Q: The target is a putative exosporium glycoprotein from Clostridioides difficile.

Target sequence: MLATNNAQFTVSSSSLVNNTLVTFNSSFINGTNITFPTSSTINLAVGGIYNVSFGIRATLSLAGFMSITTNFNGVAQNNFIAKAVNTLTSSDVSVSLSFLVDARAAAVTLSFTFGSGTTGTSAAGYVSVYRIQ

Starting binder: SAEAEAAFIANIEQMQEDWADFMEELVQMYRAIKSGELPPSDEAKAHLAGMNEEEFEEFLEKAQAAHAIYVQGLIEKFLASQ

Modelled complex:
């Protein structure tokens, strides 16, 4: 069977706490190069380049912000941070990220840190990953 | 444990730094909107655009007070768990 390397995940928790990892359920995983070792981590096998798309929305109960920081192998990637601001007493905010991961020399384990100055509820979102080479 | 306390303190310090950045961002956005440099392109910016300076100062004070209460709540929950 020719390896088709793609996967899709959805956010599994509707309540998010500041400075915690976003958790997921898998929708599907095709091939062996994208794996899901823990509820908060997605592993990209060495030898490839991967496209990653992330989107999330949440309700913020106070004026504040929601941020998502992408981590490669547990190390925050300051170029892959998305942030949304709320100035109302309750409002929906959303962010998205799309980027390439160069795992040709070493595997990359992805995770995403949620940040907020207030409580985020009704969280929903996705991660889509595919290997381009 | 000492590890849990150190992690909690670091987390609070990071959150307060991020909040300070957010407050500065609000000031910069408000000024840019009022000068005509930044169009109010979303709901949060439109809300800021509708405030005069006195209303904006009161908004910042209320947001800071609410954040301080939120942080205090986190600290109290951590202390109760020790």
């Amino acid at each position: 069977m020719l390896a088709t390397n793609n996967a899709q995940f959805t956010v599994s928790s509707s309540s998010l706490v500041n400075n915690t990892l976003v958790t997921f359920n898998s929708s599907f995983i095709n091939g062996t190069n994208i794996t899901f070792p823990t509820s908060s981590t997605i592993n990209l096998a060495v030898g490839g380049i991967y496209n990653v798309s992330f989107g999330i929305r949440a309700t913020l109960s106070l004026a504040g912000f929601m941020s998502i920081t992408t981590n490669f192998n547990g190390v925050a990637q300051n170029n892959f941070i998305a942030k949304a601001v709320n100035t109302l007493t309750s409002s929906d905010v959303s962010v998205s990220l799309s980027f390439l991961v160069d795992a040709r020399a070493a595997a990359v384990t992805l995770s995403f840190t949620f940040g907020s100055g207030t409580t985020g509820t009704s969280a929903a979102g996705y991660v889509s990953v595919y290997r381009i080479q | 444990s000492a590890e849990a306390e150190a992690a909690f303190i670091a987390n609070i310090e990071q959150m307060q730094e991020d909040w300070a950045d957010f407050m500065e961002e609000l000031v910069q956005m408000y000024r840019a909107i009022k000068s005509g440099e930044l169009p109010p392109s979303d709901e949060a910016k439109a809300h800021l655009a509708g405030m005069n300076e006195e209303e904006f100062e009161e908004f910042l004070e209320k947001a800071q007070a609410a954040h301080a209460i939120y942080v205090q709540g986190l600290i109290e929950k951590f202390l109760a768990s020790q």

A: All structures and binding effects here are computed, and none is measured.

Q: Should E25R+L26F be considered a gain-of-binding mutant?

A: No, it is predicted to lose binding, so the starting binder remains the reference. In helix 1, binder Glu25 forms a salt bridge with target Lys83, while binder Leu26 grazes target Thr87. Arginine may repel the lysine and phenylalanine may crowd the interface, but the mutant has no reliable pose to confirm either.

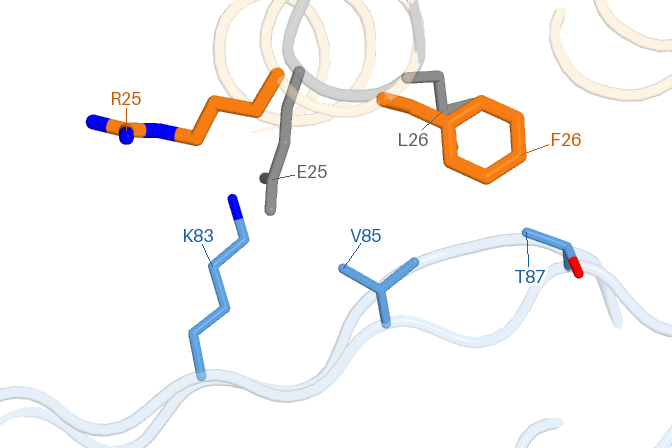
E25R+L26F overlaid on the reference pose near target Lys83, Val85 and Thr87, with old side chains gray, new ones orange and target residues blue. These views use one predicted model apiece and draw its polar contacts as dashes; the discussion ignores those that don't recur across predictions.

Q: Is it correct to say that Y70Q outperforms the reference?

A: No, predicted performance is on par, and the reference stays. Binder Tyr70, in helix 3, rests on target Gly117 and Thr118. Glutamine instead touches target Leu62 and Thr118 and hydrogen-bonds to Thr118 and the Thr119 backbone, perhaps making up for the lost ring.

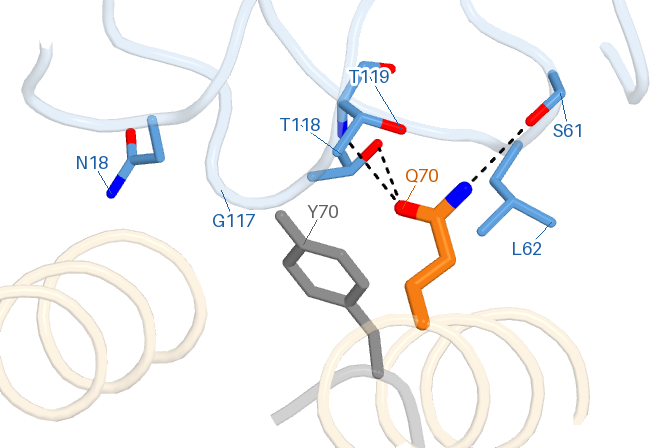
Y70Q with target Leu62, Gly117, Thr118 and Thr119.

Q: After F22I+E43Y, does the binder hold the target more or less tightly?

A: Less tightly, the prediction suggests, so neither is kept. Binder Phe22, in helix 1, covers target Ala63, Gly64, Phe65 and Val85, and binder Glu43, in helix 2, leans on target Leu88. Isoleucine may cover that nonpolar patch poorly, though the mutant's placement is too uncertain to tell.

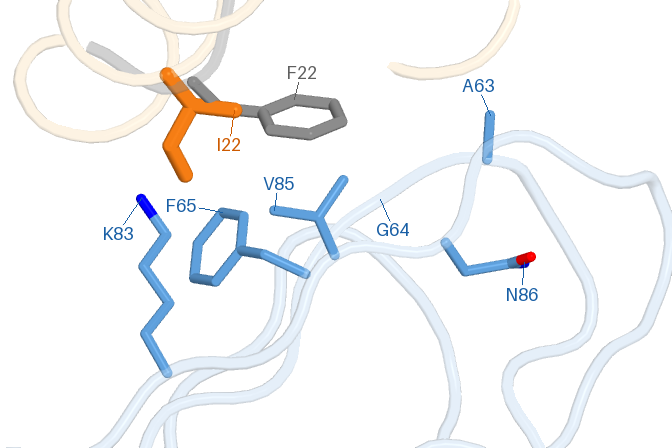
F22I overlaid on the reference pose near target Ala63, Gly64, Phe65 and Val85.

Q: I'm tempted to drop M15N+A44N. Would that mean missing a better binder?

A: Yes, it is predicted to bind better and becomes the reference. Binder Met15 only lies against target Asn18, whereas asparagine adds hydrogen bonds to it and to the target's Ser116 backbone. In helix 2, binder Asn44 gives up alanine's contact with target Val85 but keeps the main-chain bond to target Thr87, adding bonds to that residue's backbone and side chain. Both amides seem suited to these polar partners, and either could account for the gain.

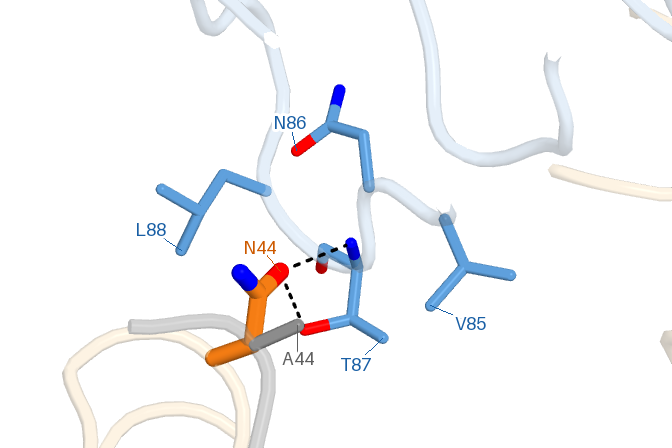
A44N with target Val85, Asn86, Thr87 and Leu88.

Q: Does H67Y count as a gain-of-binding mutant?

A: Yes, it gains predicted binding and is carried forward. In helix 3, binder His67 hydrogen-bonds to the backbone of target Gly117, while tyrosine lies against that glycine instead. Binder Tyr70 also gains packing and a backbone hydrogen bond at target Ser116. Glycine leaves the main chain exposed, which plausibly favors a broad ring.

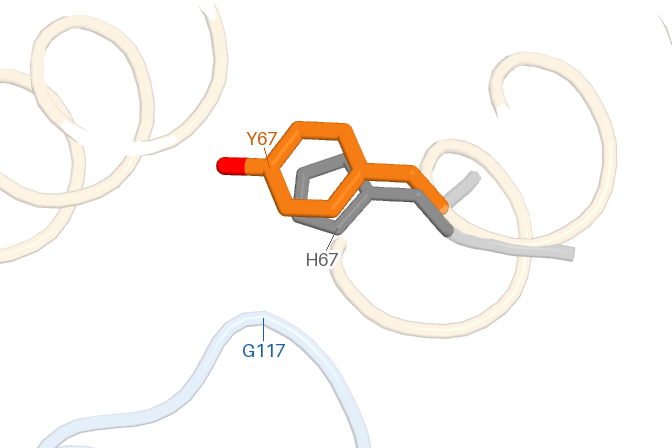
H67Y with target Gly117.

Q: Does N11S+A66N outperform the reference?

A: It does in the prediction, and becomes the new reference. In helix 1, binder Ser11 loses asparagine's hydrogen bonds to target Asn18 and Asn19 but still touches Asn19. In helix 3, binder Asn66 settles against target Leu62, which alanine hardly reaches. Binder Asp18 also gains a salt bridge to target Lys83. These additions may outweigh the lost bonds.

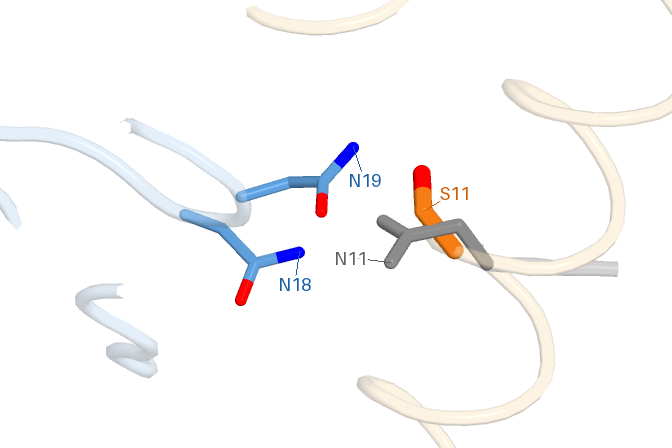
N11S with target Asn18 and Asn19.

Q: Does N15Q+Y70N make binding stronger or weaker?

A: Much weaker, by prediction, so the reference stands. Binder Gln15 still bonds to target Asn18 but loses the Ser116 backbone. Binder Asn70 bonds only to the target's Gly117 backbone, giving up tyrosine's packing along Ser116 to Thr118 and its bonds to Asn18 and Ser116. The salt bridge to target Lys83 goes too. Asparagine may be too short to span this stretch.

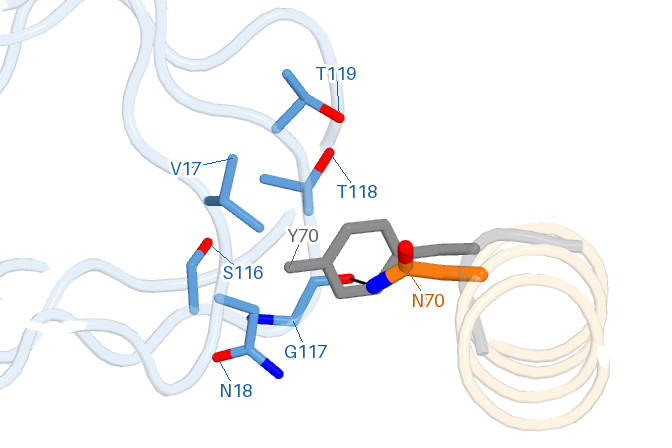
Y70N with target Asn18, Ser116, Gly117 and Thr118.

Q: Would dropping N15Q+N66A mean missing a better binder?

A: No, drop it, as predicted binding declines sharply. Binder Gln15 now keeps the bond to the target's Ser116 backbone and touches Phe65, but loses the bond to Asn18. Binder Ala66 scarcely reaches target Leu62, and binder Tyr70 loses some contact with target Ser116. Both Gln15 mutants lose one of asparagine's partners, suggesting that length matters, though each carries another substitution.

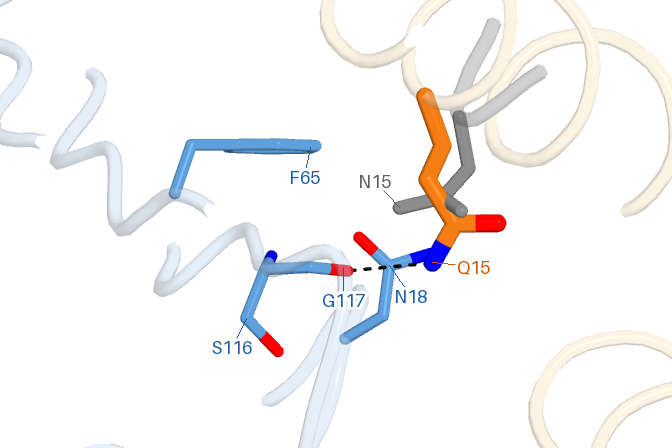
N15Q with target Asn18, Phe65 and Ser116.

Q: Should E25L+E43R be considered a gain of binding?

A: No, the predicted effect is neutral, and neither is adopted. Binder Leu25 meets target Val85 and binder Arg43 meets target Leu88, both only brushed by the glutamates. Meanwhile binder Leu74 loses contact with target Val17, which may offset the added packing.

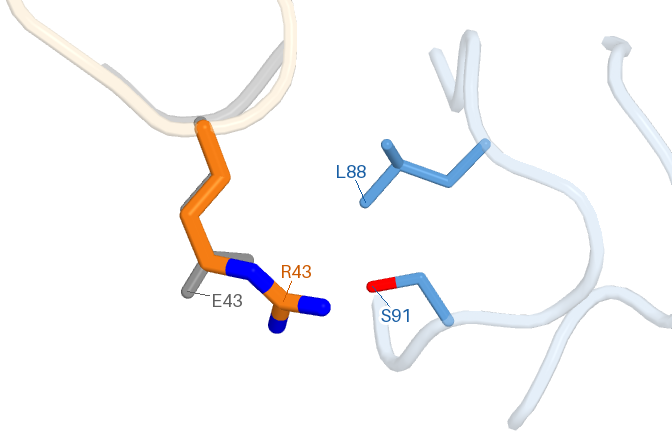
E43R with target Leu88 and Ser91.

Q: Is it correct that E25L+L26Y outperforms the reference?

A: Incorrect. It is predicted to underperform badly and is set aside. Binder Glu25 and Leu26 only skim target Val85 and Thr87, and the mutant has no dependable pose. Since E25L is tolerated alongside E43R, suspicion falls on tyrosine, which, like phenylalanine earlier, may be too bulky at position 26.

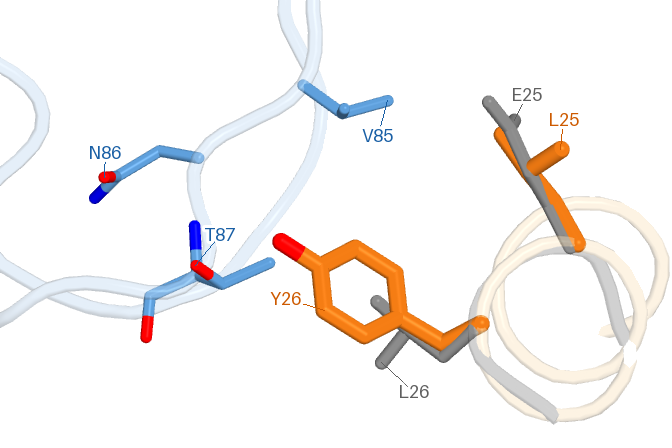
E25L+L26Y overlaid on the reference pose near target Val85, Asn86 and Thr87.

Q: After Q16R+E57Q+Y70F, is binding tighter or looser?

A: Tighter, according to the prediction, and all are carried forward. Binder positions 16 and 57 have no consistent target contact before or after. Binder Phe70 keeps the packing along target Ser116 to Thr118 but loses tyrosine's hydrogen bonds. Elsewhere, binder His47 gains a bond to target Thr87, binder Leu74 shifts from target Val17 to Asn18, and binder Asn15 loses its packing on that asparagine. The contacts do not clearly explain the gain.

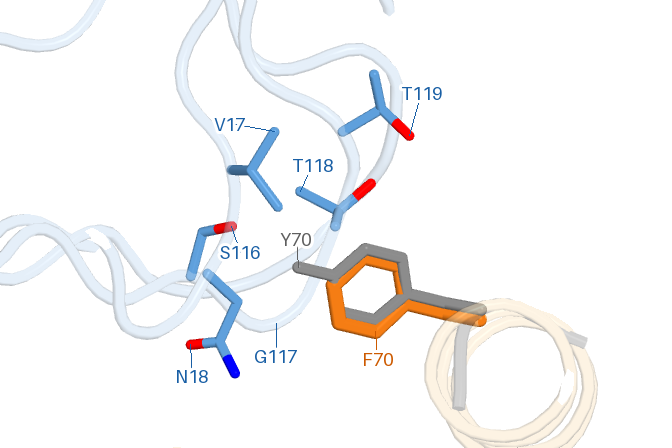
Y70F with target Asn18, Ser116, Gly117 and Thr118.

Q: If I drop S11L+F59L, do I miss a better binder?

A: No, expected binding falls steeply, so drop it. Binder Ser11 sits against target Asn19, and binder Phe59, in helix 3, spans target Ala63 and Thr87. Leucine might suit the polar site poorly or fail to span that gap, but no trustworthy pose emerges to distinguish these.

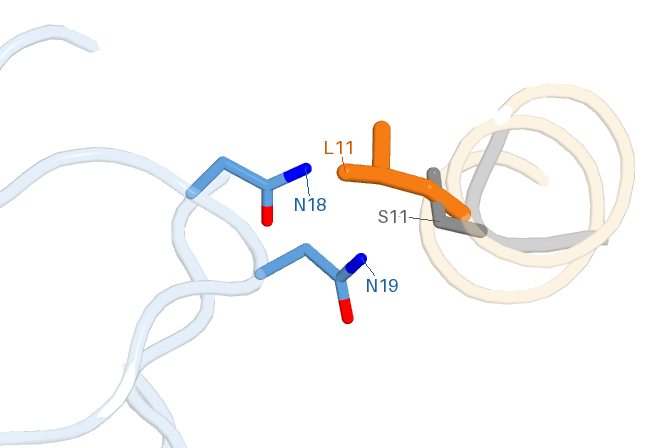
S11L overlaid on the reference pose near target Asn18 and Asn19.

Q: Is N44S+F70Y a gain-of-binding mutant?

A: No, predicted binding is neutral, and the reference is unchanged. Binder Ser44 preserves the hydrogen bonds to target Thr87 but loses contact with Asn86. Binder Tyr70 restores its bonds to target Asn18 and Ser116 and touches Val17. Unless the effects cancel, a small polar residue suffices at 44 and the hydroxyl is optional at 70.

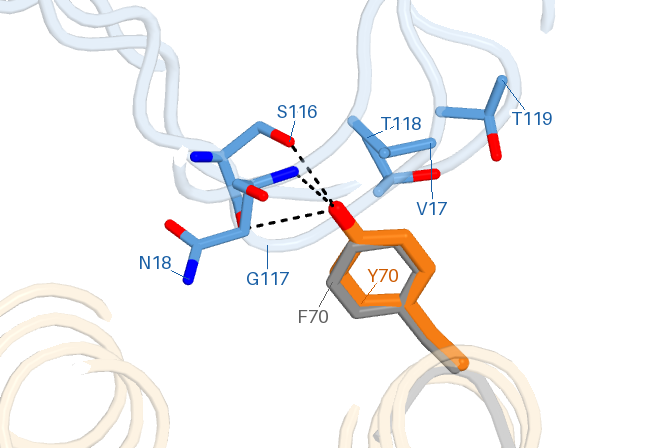
F70Y with target Val17, Asn18 and Ser116 to Thr118.

Q: Does H47F outperform the reference?

A: No, it falls far short in the prediction and is discarded. Binder His47, in helix 2, hydrogen-bonds to both the backbone and side chain of target Thr87 and touches Leu88. Phenylalanine packs against both residues but cannot form those bonds. As this is the only substitution, histidine's polar ring very likely matters.

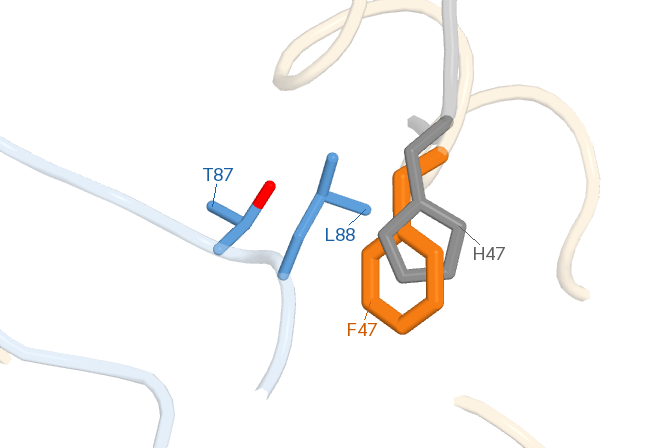
H47F with target Thr87 and Leu88.

Q: Does W19M+E43V+F70T strengthen or weaken binding?

A: It is expected to weaken it greatly, so none is kept. Binder Trp19, in helix 1, covers target Gly64, Phe65 and Gly117, while binder Glu43 touches target Leu88 and binder Phe70 lines target Ser116 to Thr118. Removing both rings probably strips away much of the contact surface, although the mutant cannot be placed with confidence.

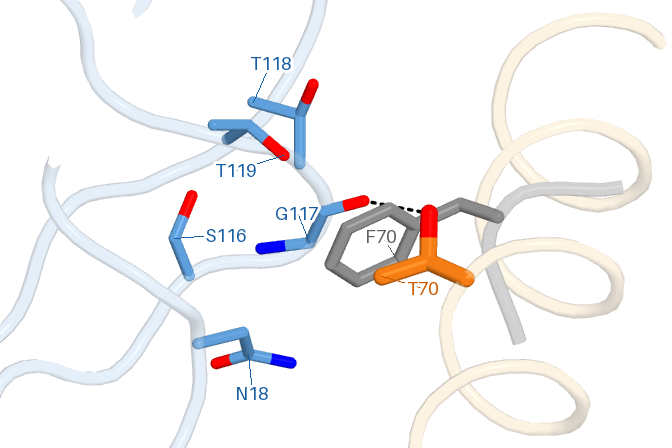
F70T overlaid on the reference pose near target Ser116, Gly117 and Thr118.

Q: I'm tempted to leave out W19Q+N44Q. Would I miss a better binder?

A: No, leave it out, because predicted binding drops markedly. Binder Gln19 only grazes target Phe65 and Gly117, losing tryptophan's packing. Binder Gln44 keeps its bonds to target Thr87 and reaches the Val85 backbone and Leu88, but binder His47 loses a bond to that threonine. The missing tryptophan is a likely cause, though it is not isolated.

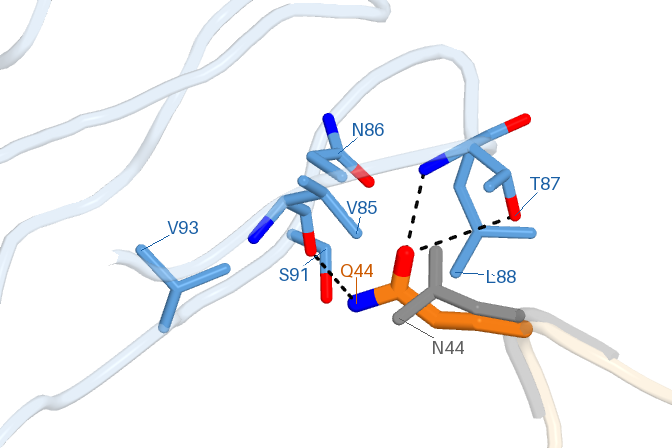
N44Q with target Val85, Asn86, Thr87 and Leu88.

Q: Should F22W+F59Y be considered a gain of binding?

A: No, it brings a large predicted loss, and the reference holds. Binder Trp22 keeps target Ala63, Gly64 and Val85 but loses Phe65. Binder Tyr59 gains a bond to the target's Thr87 backbone but loses Ala63, and binder Asn44 loses target Asn86. The larger rings may fit less snugly than phenylalanine.

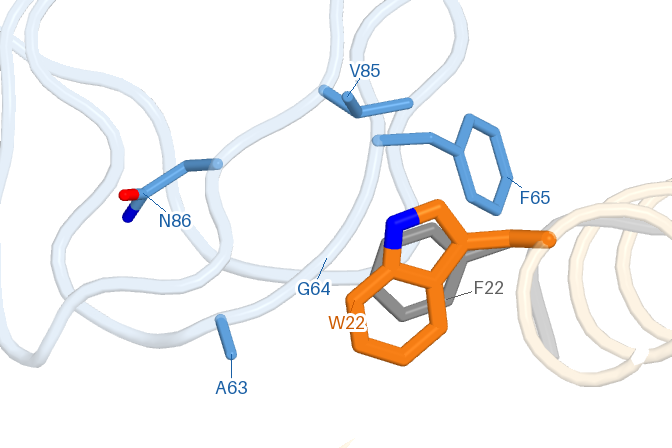
F22W with target Ala63, Gly64, Phe65 and Val85.

Q: Is it correct to say that D18Q+F22L+E25N outperforms the reference?

A: Incorrect. Its predicted performance is far worse, and it is not adopted. Binder Asp18, in helix 1, touches target Phe65 and pairs with Lys83, a salt bridge that neutral glutamine cannot make. Leucine removes the ring that binder Phe22 lays beside them, while binder Glu25 has little contact to lose. With no credible pose, these explanations remain tentative.

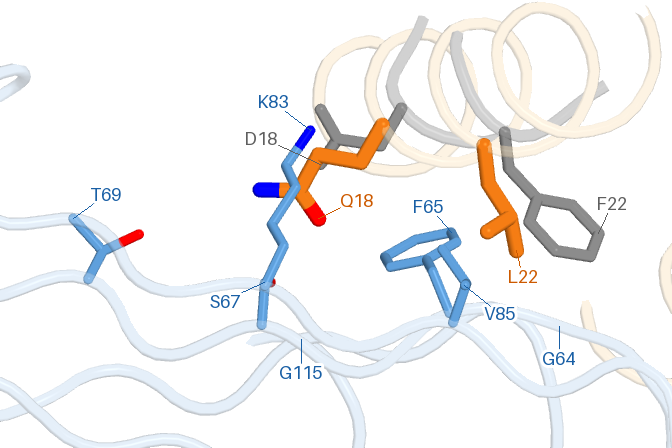
D18Q+F22L overlaid on the reference pose near target Gly64, Phe65, Lys83 and Val85.

Q: Which design comes out best?

A: The one carrying N11S+M15N+Q16R+A44N+E57Q+A66N+H67Y+Y70F, which is predicted to bind far better than the start, with a confidently modelled interface.

Final binder: SAEAEAAFIASIEQNREDWADFMEELVQMYRAIKSGELPPSDENKAHLAGMNEEEFQEFLEKAQANYAIFVQGLIEKFLASQ

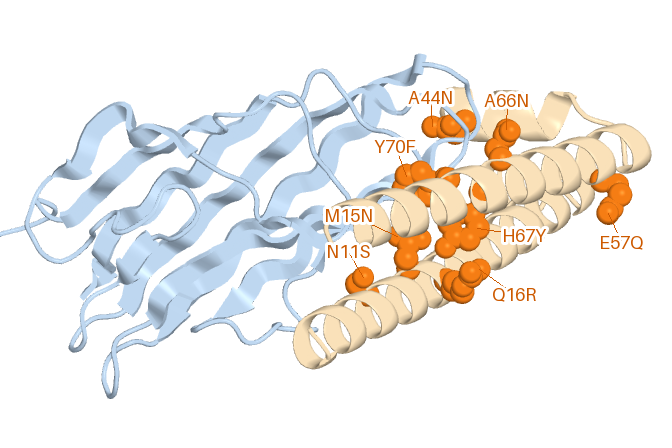
The final complex, with the target pale blue, the binder pale orange and side chains that differ from the start as orange spheres.

Q: What does this target want from a binder?

A: The predictions favor aromatic side chains over the target's Ala63 to Phe65 and Ser116 to Thr118 stretches. That means binder Trp19, Phe22, Phe59 and Tyr67, with phenylalanine or tyrosine at 70, although glutamine is tolerated there in the starting design.

Around these, they favor polar partners: binder His47 and asparagine or serine at 44 for target Thr87, binder Asn15 for target Asn18 and Ser116, and binder Asp18 for target Lys83. Binder Ser11 and Asn66 add contact with target Asn19 and Leu62, while binder positions 25 and 43 allow some variation.

The clearest thing to avoid is trading the hydrogen bonds of binder His47 for packing alone. The predictions also disfavor replacing the rings at binder positions 19, 22 and 59, short polar residues at 70, glutamine at 15 and aromatics at 26, though that evidence comes only from combined substitutions.